Changes to a minibinder against a mannose-6-phosphate isomerase-like protein

The target was a mannose-6-phosphate isomerase-like protein of the cupin superfamily, from Roseateles, possibly a single domain of it. The site spanned several strands and loops bearing a mix of charged, polar and nonpolar side chains.

Target sequence: MLIVNHAVLPVELHRGWHSQCVAGPNLGCAGFEVRLIELDAWASSDVRVHAAERVLLVQAGSGKQRLDGEPQEFHAPCTLHVPARARHQLCNCGATPLRVVEISAPSCAAPAPCCD

Starting binder, 86 residues: GRVYPIDDQTYIIDFRRNENGYEVYISTVDRPDDPVVYDAYEEDEDYLVFDADGYRIRLYRDGRAEIYDRNGRLVLRLRPDGTVEQ

Structure prediction before any mutation:
């Protein structure tokens, strides 16, 4: 059984939010990827387009997501489904951190030819 | 998509036309399926312009790129092969 301490894992820092991969191929999990995402009070993520669908488990806080520009309000606890190839943004509309667990198909490094 | 090795990261930049201009997609080689999307417009039929993280970026048809800070100063110029031009 593999136990991964989050404190030793890299954190991706952005303006007003951060994310951390806690499961995925680089950590020995081949079947899916799990990321912890936290937005500071009043912060918004960038707009991203994912090749695969994602499931977001909102653990704490409130806000809205924008799917192809259309806002949808949410309050923890809830589950959000992000369709493949939709433009997606999370917005924290509150004074406390917005905490989300993101689950998706695994992300791979850029494709490379098979070894000969 | 064009590849730009900047510092410790290698970026992949692609774009698509939409009804209002262009969309620019920026990802990294370690996460190619998770691009950030910026809305861009074409200026003088020569380059695309968009804003990212407080910078203004020009992407030329030949693959050159220019990055301007919020004061309009050129802070980085990239050759078509992605290498830095001082």
């Amino acid at each position: 059984m593999l136990i991964v301490n989050h404190a030793v894992l890299p954190v991706e820092l952005h303006r007003g939010w951060h994310s951390q991969c806690v499961a995925g191929p680089n950590l020995g999990c081949a079947g899916f990827e799990v990321r912890l995402i936290e937005l500071d009070a009043w912060a918004s993520s960038d707009v991203r387009v994912h090749a695969a669908e994602r499931v977001l488990l909102v653990q704490a806080g409130s806000g809205k997501q924008r799917l192809d520009g259309e806002p949808q309000e949410f309050h923890a606890p809830c589950t959000l489904h992000v369709p493949a190839r939709a433009r997606h943004q999370l917005c924290n509309c509150g004074a406390t951190p917005l905490r989300v667990v993101e689950i998706s198909a695994p992300s791979c490094a850029a494709p490379a030819p098979c070894c000969d | 998509g064009r590849v730009y090795p900047i510092d410790d990261q290698t970026y992949i930049i692609d774009f698509r036309r939409n009804e209002n201009g262009y969309e620019v997609y920026i990802s990294t080689v370690d996460r190619p399926d998770d691009p950030v999307v910026y809305d861009a417009y074409e200026e003088d039929e020569d380059y695309l312009v968009f804003d990212a993280d407080g910078y203004r970026i020009r992407l030329y048809r030949d693959g050159r790129a220019e990055i301007y800070d919020r004061n309009g100063r050129l802070v980085l110029r990239l050759r078509p092969d992605g290498t830095v031009e001082q």

All structures and binding effects here were computed, and none was tested by experiment. A script chose the changes, applying each set to the working design, the best binder up to that point. The starting binder could not be placed reliably on the target, so it had no assignable contacts.

Step 1 made Glu23Lys + Tyr25Arg in the binder's third strand, together with Asp33Asn + Pro35Leu in a loop and the fourth strand. Computed binding went down. The variant also lacked a dependable position, so no contact could explain the drop.

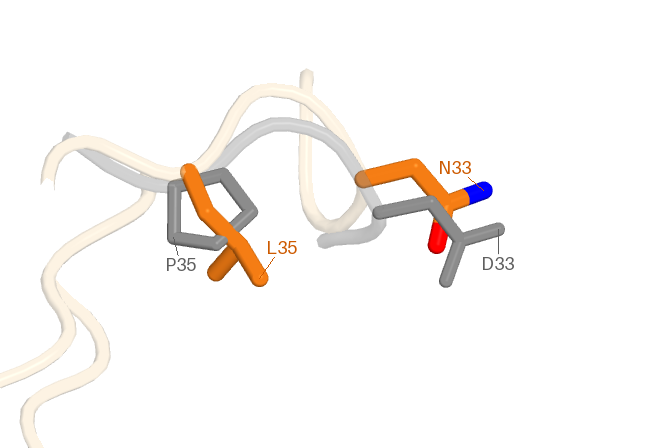
Asp33Asn + Pro35Leu, with the old binder overlaid on the new pose and no target residue near enough to draw; close-ups show old side chains gray, new ones orange and target residues blue. Dashes in these pictures mark polar contacts in a single prediction; only those that persist from model to model count as bonds in the text.

Step 2 combined Glu23Gly in the third strand with the loop changes Pro32Ala + Asp53Asn + Arg70Lys. This variant was predicted to bind more weakly, and its placement remained uncertain.

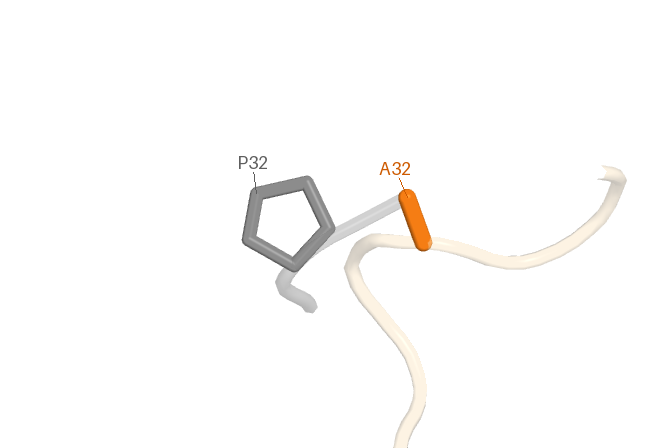
Pro32Ala, with the old binder overlaid on the new pose and no target residue in range.

Step 3 paired Glu23Arg + Val36Ala, reversing a charge on the third strand and trimming a side chain on the fourth. Computed binding fell, again without a trustworthy interface to interpret.

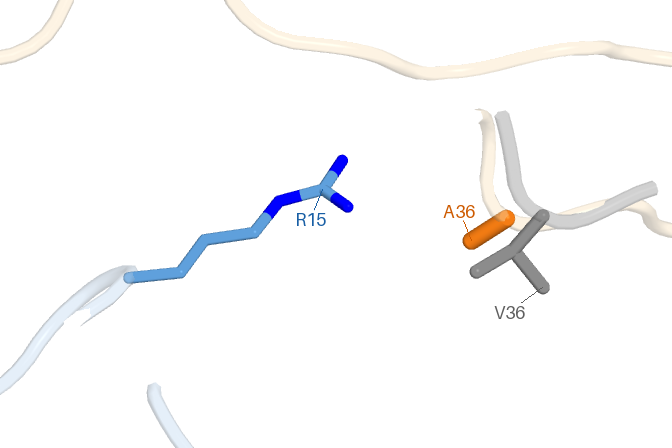
Val36Ala near target Arg15, with the old binder overlaid on the new pose.

Step 4, Asp39Trp, exchanged a small acid on the fourth strand for a large aromatic ring. The prediction was weaker binding, and the binder still found no definite site.

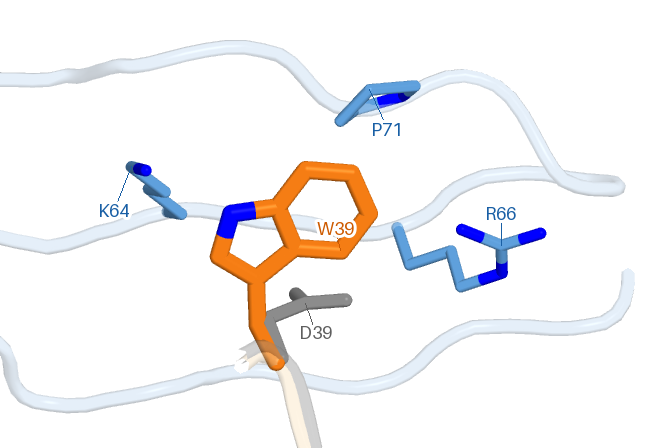
Asp39Trp near target Lys64, Arg66 and Pro71, with the old binder overlaid on the new pose.

Step 5 applied Tyr25Trp + Val36Ala to the third and fourth strands, neither position having a known partner. Computed binding rose sharply, and this became the working design. The binder now had a defined position, with Trp25 resting on target Val49 and Ala36 against target Asp46 and Arg48. The broad indole plausibly covered the nonpolar valine, while alanine left room for the strands to meet. Val36Ala had not rescued step 3, but it had a different companion there, so the credit could not be divided.

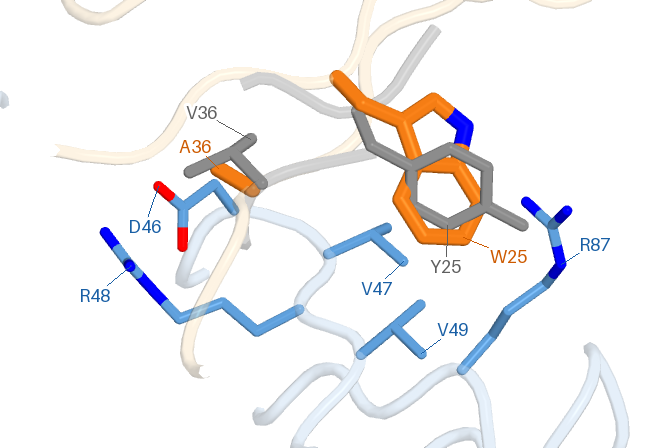
Tyr25Trp + Val36Ala beside target Asp46, Val47, Arg48, Val49 and Arg87.

Step 6 made Trp25Met + Arg31Gln + Ala36Ile + Asp53His, replacing both new residues and two loop residues. Arg31 had formed a salt bridge with target Glu12, though close to several target arginines, and Asp53 had hydrogen-bonded to target His14. Computed binding dropped steeply, and the placement became unreliable. Lost aromatic cover, crowding at position 36 or broken polar contacts could each have contributed.

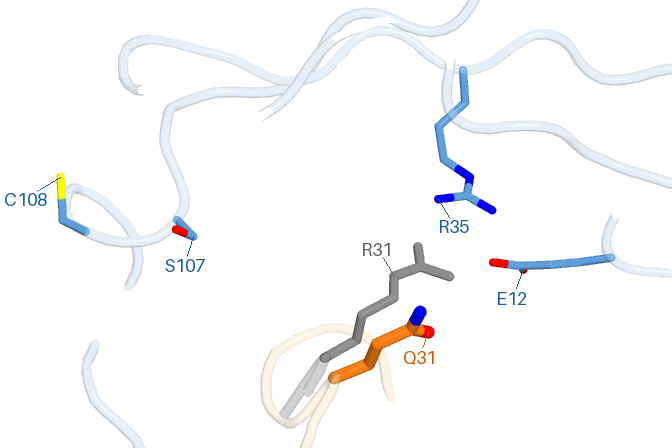
Arg31Gln with target Glu12, Arg35, Ser107 and Cys108.

Step 7 tried Val29Asp + Asp33Leu in the loop before the fourth strand. Val29 had no lasting partner, while Asp33 lay against target Ala51 and shared a backbone hydrogen bond with it. The variant was predicted to bind far more weakly and had no settled position. Leucine can make the same backbone bond, so a disturbed loop shape was one possible cause.

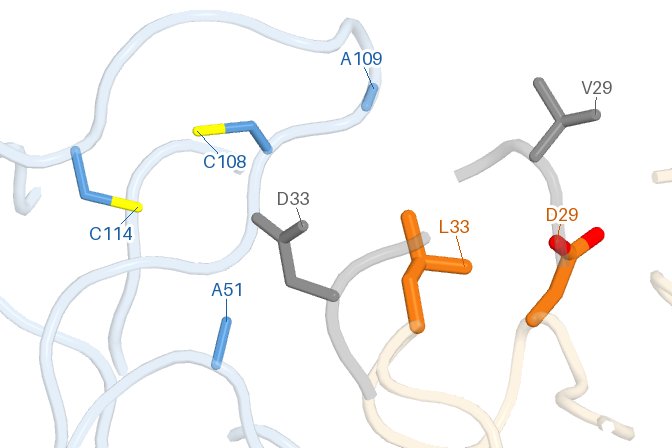
Val29Asp + Asp33Leu overlaid on the earlier pose, near target Ala51, Cys108, Ala109 and Cys114.

Step 8 was Asp34Arg, on the fourth strand. The aspartate had formed a salt bridge with target Arg48 and a hydrogen bond with target His50. Computed binding went down heavily, and the docking became uncertain. The likely reason was that a long, positive side chain now faced an arginine where an acid had complemented it.

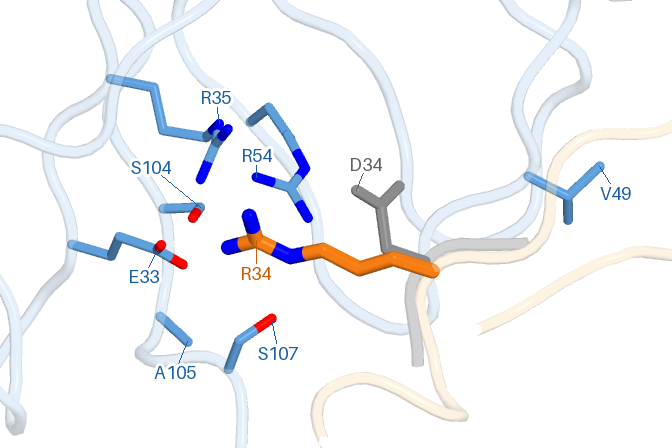
Asp34Arg overlaid on the earlier pose, near target Glu33, Arg35, Val49, Arg54 and Ser107.

Step 9 changed the next residue, with Pro35Tyr. The proline had made a backbone hydrogen bond with target Val49. Computed binding went up, and the change was kept. Tyr35 preserved that bond and added side-chain contact with the valine. Besides supplying a ring, tyrosine has the backbone NH that proline lacks, which probably suited a strand. Nearby, binder Arg31 switched its salt bridge from target Glu12 to Glu33, and binder Ala36 drew away from target Arg48.

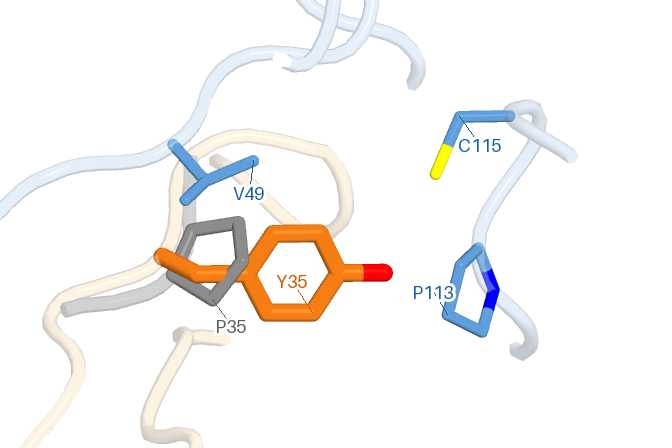
Pro35Tyr with target Val49, Pro113 and Cys115.

Step 10, Glu23Asp, shortened the third-strand acid that formed a salt bridge with target Arg87. The result was weaker predicted binding. Asp23 still made the bridge, so the contacts did not explain the loss, though glutamate's longer reach may have allowed better geometry.

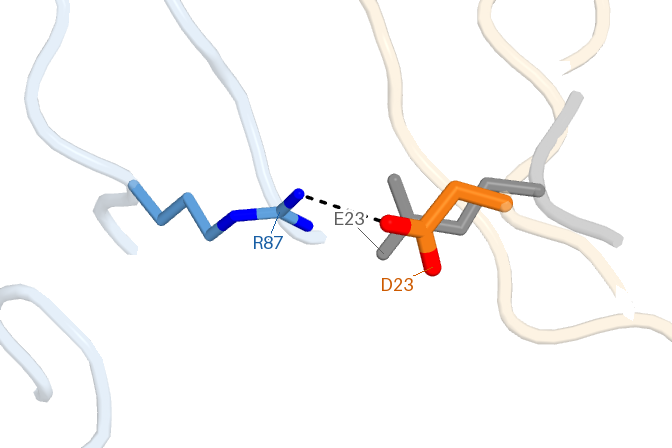
Glu23Asp opposite target Arg87.

Step 11 made Tyr11Phe + Glu19Gly, in the second strand and a loop, where neither residue had a regular target partner. Computed binding was essentially unchanged. The replacements also stayed clear of the target, and the working design stood.

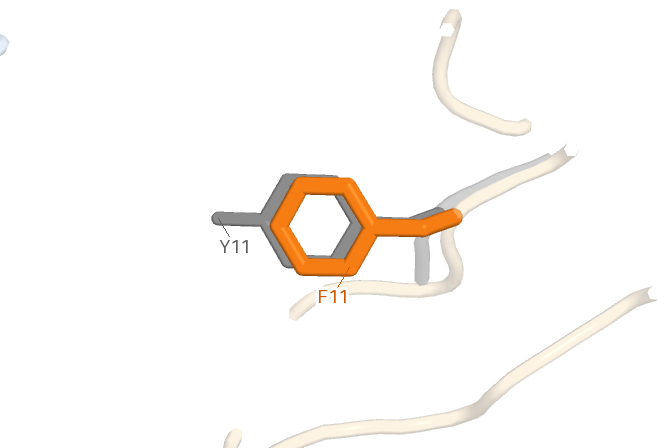
Tyr11Phe, with no target residue close enough to show.

Step 12 introduced Arg31Tyr + Asp53Glu. Arg31 had paired with target Glu33 and touched target Ser107, while Asp53 had hydrogen-bonded to target His14 and the backbone of target Arg15. Predicted binding was much weaker. Tyr31 only grazed the surface, and Glu53 left its old partners for a salt bridge with target Arg48, close to the like charge of target Asp46. The new bridge apparently did not repay the lost contacts, but neither change was tested alone.

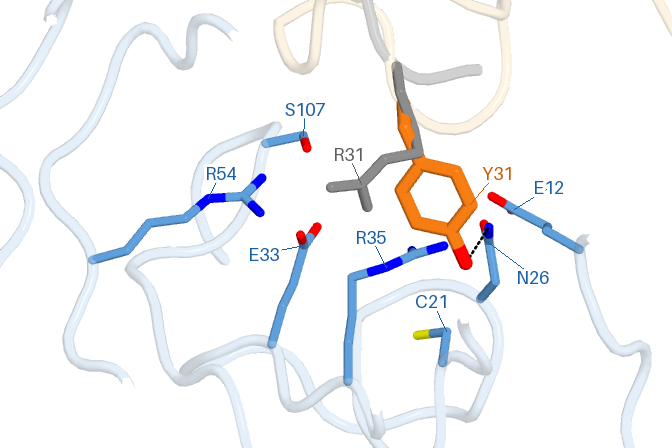
Arg31Tyr among target Glu12, Cys21, Asn26, Glu33, Arg35, Arg54 and Ser107.

Step 13 was Leu78Phe, at an eighth-strand position without sustained target contact. Computed binding held about level, and the change was not kept. Phe78 likewise remained outside the interface.

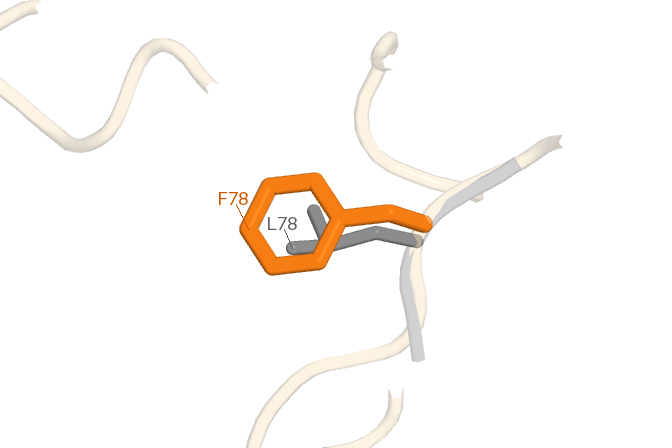
Leu78Phe, with no target residue within drawing distance.

Step 14 combined Asp30Ser + Asp34Glu + Tyr38Ile + Arg70Asn. Asp30 had brushed target Ser107 and Cys108, Asp34 had held target Arg48 and His50, Tyr38 had hydrogen-bonded to target Asp46, and Arg70 had sat near the like-charged target Arg15. Computed binding declined. Glu34 retained the salt bridge and hydrogen bond, while the other replacements had no persistent contacts. Losing the tyrosine hydroxyl was a plausible cost, perhaps outweighing any relief of repulsion at position 70.

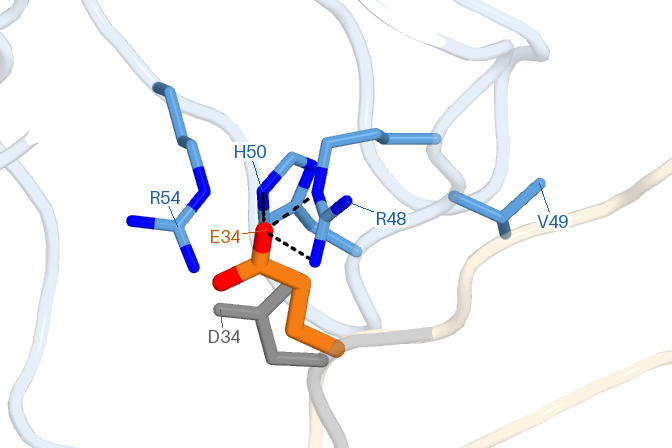
Asp34Glu with target Arg48, Val49, His50 and Arg54.

Step 15 paired Pro32Ile + Val37Gly. The loop proline had leaned on target Cys108 and Ala109. Val37, on the fourth strand, had shared a backbone hydrogen bond with target Val47 and touched both it and target Val49. Computed binding fell a long way, leaving no credible placement. Glycine removes nonpolar bulk and tends to loosen strands, although losing the proline could also have unsettled the loop.

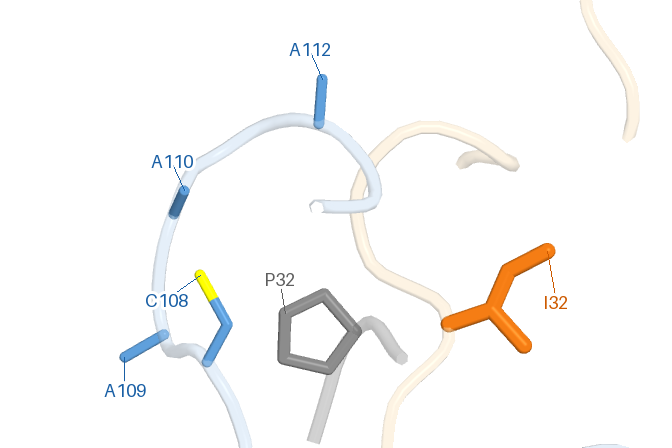
Pro32Ile overlaid on the earlier pose, near target Cys108, Ala109, Ala110 and Ala112.

Step 16, Glu42Ile, replaced an acid farther along the fourth strand that had no stable target partner. Predicted binding stayed about the same. The isoleucine found no partner either and was not carried forward.

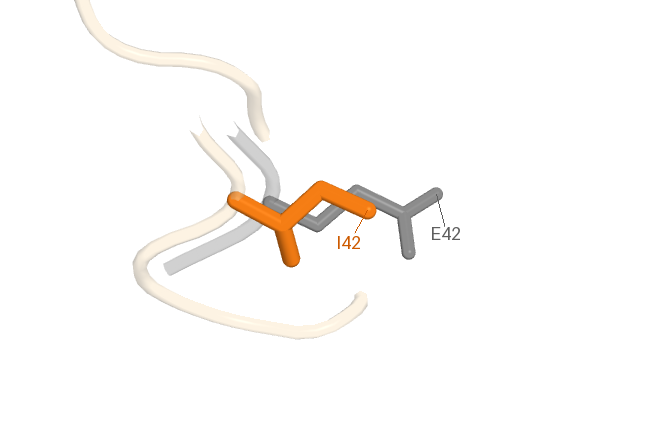
Glu42Ile, with no target residue near enough to appear.

Step 17 made Ile13Val + Asn20Glu + Val24Ile + Tyr35Trp. Of the old residues, only Tyr35 had consistently engaged the target, at Val49. The variant was predicted to bind more tightly and became the working design. Trp35 kept the backbone bond and spread across target Val49, His50 and Ala51, while the other new residues stayed off the interface. The larger ring was the likeliest source of the gain, though it was not isolated.

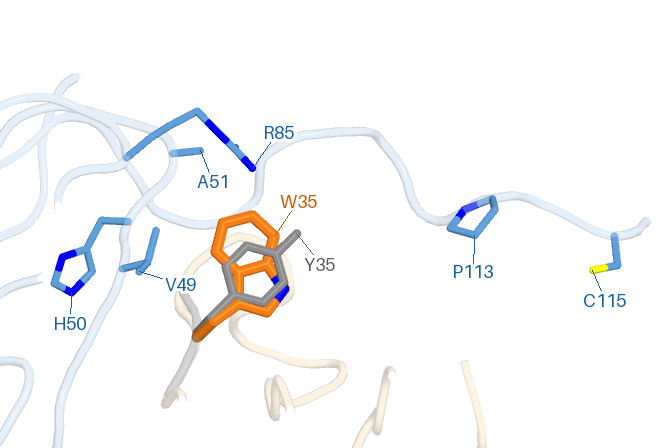
Tyr35Trp with target Val49, His50, Ala51, Arg85, Pro113 and Cys115.

Step 18 applied Asp33Glu + Asp34Gln + Trp35Tyr + Ala36Arg. Asp33 had bonded to the backbone of target Ala51, Asp34 had held target Arg48 and His50, Trp35 had covered target Val49 through Ala51, and Ala36 had lightly touched target Asp46 through Arg48. Computed binding went down markedly. Glu33 kept the backbone bond, but Gln34 lost the salt bridge and hydrogen bond, Tyr35 rested only on target Val49, and Arg36 brought positive charge beside target Arg48. Poorer charge matching and reduced cover probably acted together.

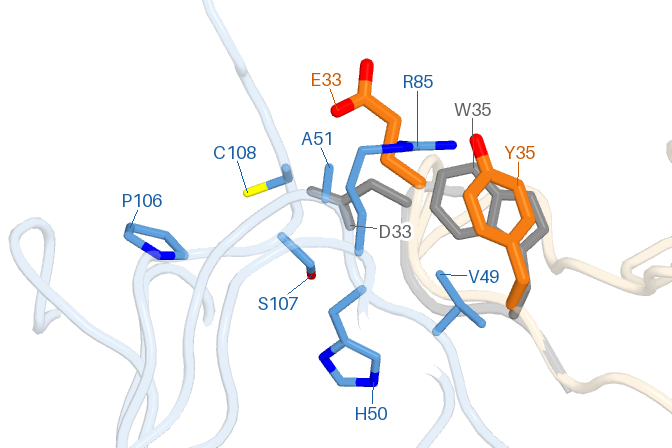
Asp33Glu + Trp35Tyr near target Val49, His50, Ala51, Arg85 and Ser107.

Step 19 was Val37Glu, where the valine had bonded to the backbone of target Val47 and nestled against target Val49. Predicted binding became far weaker, and the binder lost its defined position. Glutamate likely placed a charge against nonpolar surface and suited the strand less well. Like the glycine in step 15, it removed the branched hydrophobic side chain.

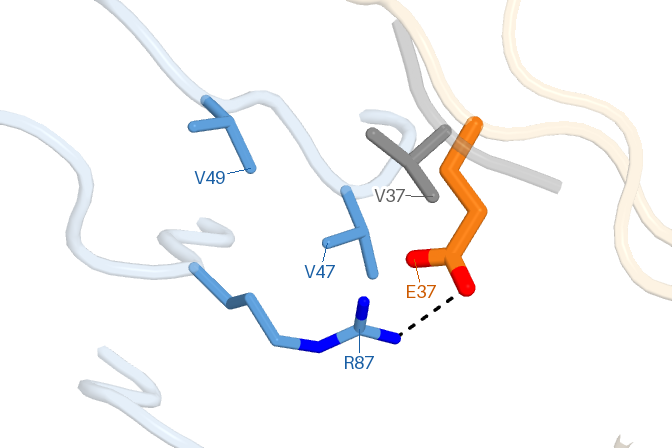
Val37Glu overlaid on the earlier pose, near target Val47, Val49 and Arg87.

The best design overall came from step 17 and carried Ile13Val + Asn20Glu + Val24Ile + Tyr25Trp + Pro35Trp + Val36Ala relative to the start. It had a confidently modelled interface and was predicted to bind far more tightly than the starting binder.

Final binder: GRVYPIDDQTYIVDFRRNEEGYEIWISTVDRPDDWAVYDAYEEDEDYLVFDADGYRIRLYRDGRAEIYDRNGRLVLRLRPDGTVEQ

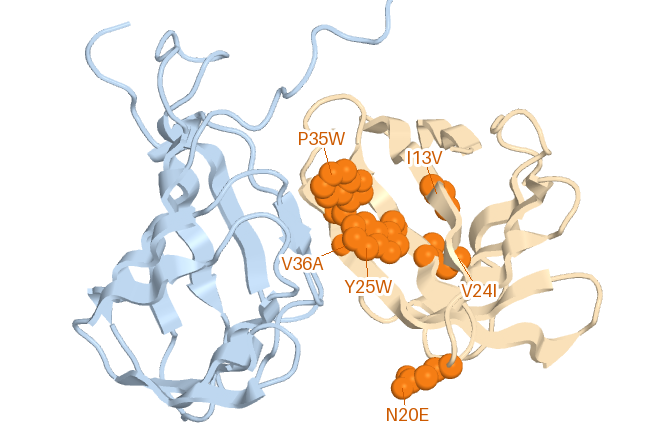
The whole final complex, with the target pale blue, the binder pale orange and side chains that differ from the start as orange spheres.

The predictions favored a binder strand running alongside the target, with backbone hydrogen bonds from binder positions 33, 35 and 37 to target Ala51, Val49 and Val47. Target Val49 was best covered by nonpolar side chains, namely binder Trp25, Trp35 and Val37. Around that patch, the models favored an acid at binder position 34 for target Arg48 and His50, and glutamate over aspartate at binder position 23 for target Arg87. Evidence from combined changes also supported keeping binder Tyr38 for target Asp46, Asp53 for target His14 and Arg15, a small residue at 36, and the loop containing Arg31, Pro32 and Asp33.

The predictions argued against positive charge facing target Arg48, proline at binder position 35, and glutamate or probably glycine at binder position 37. Changes at binder positions 11, 19, 42 and 78, away from the interface, made little computed difference.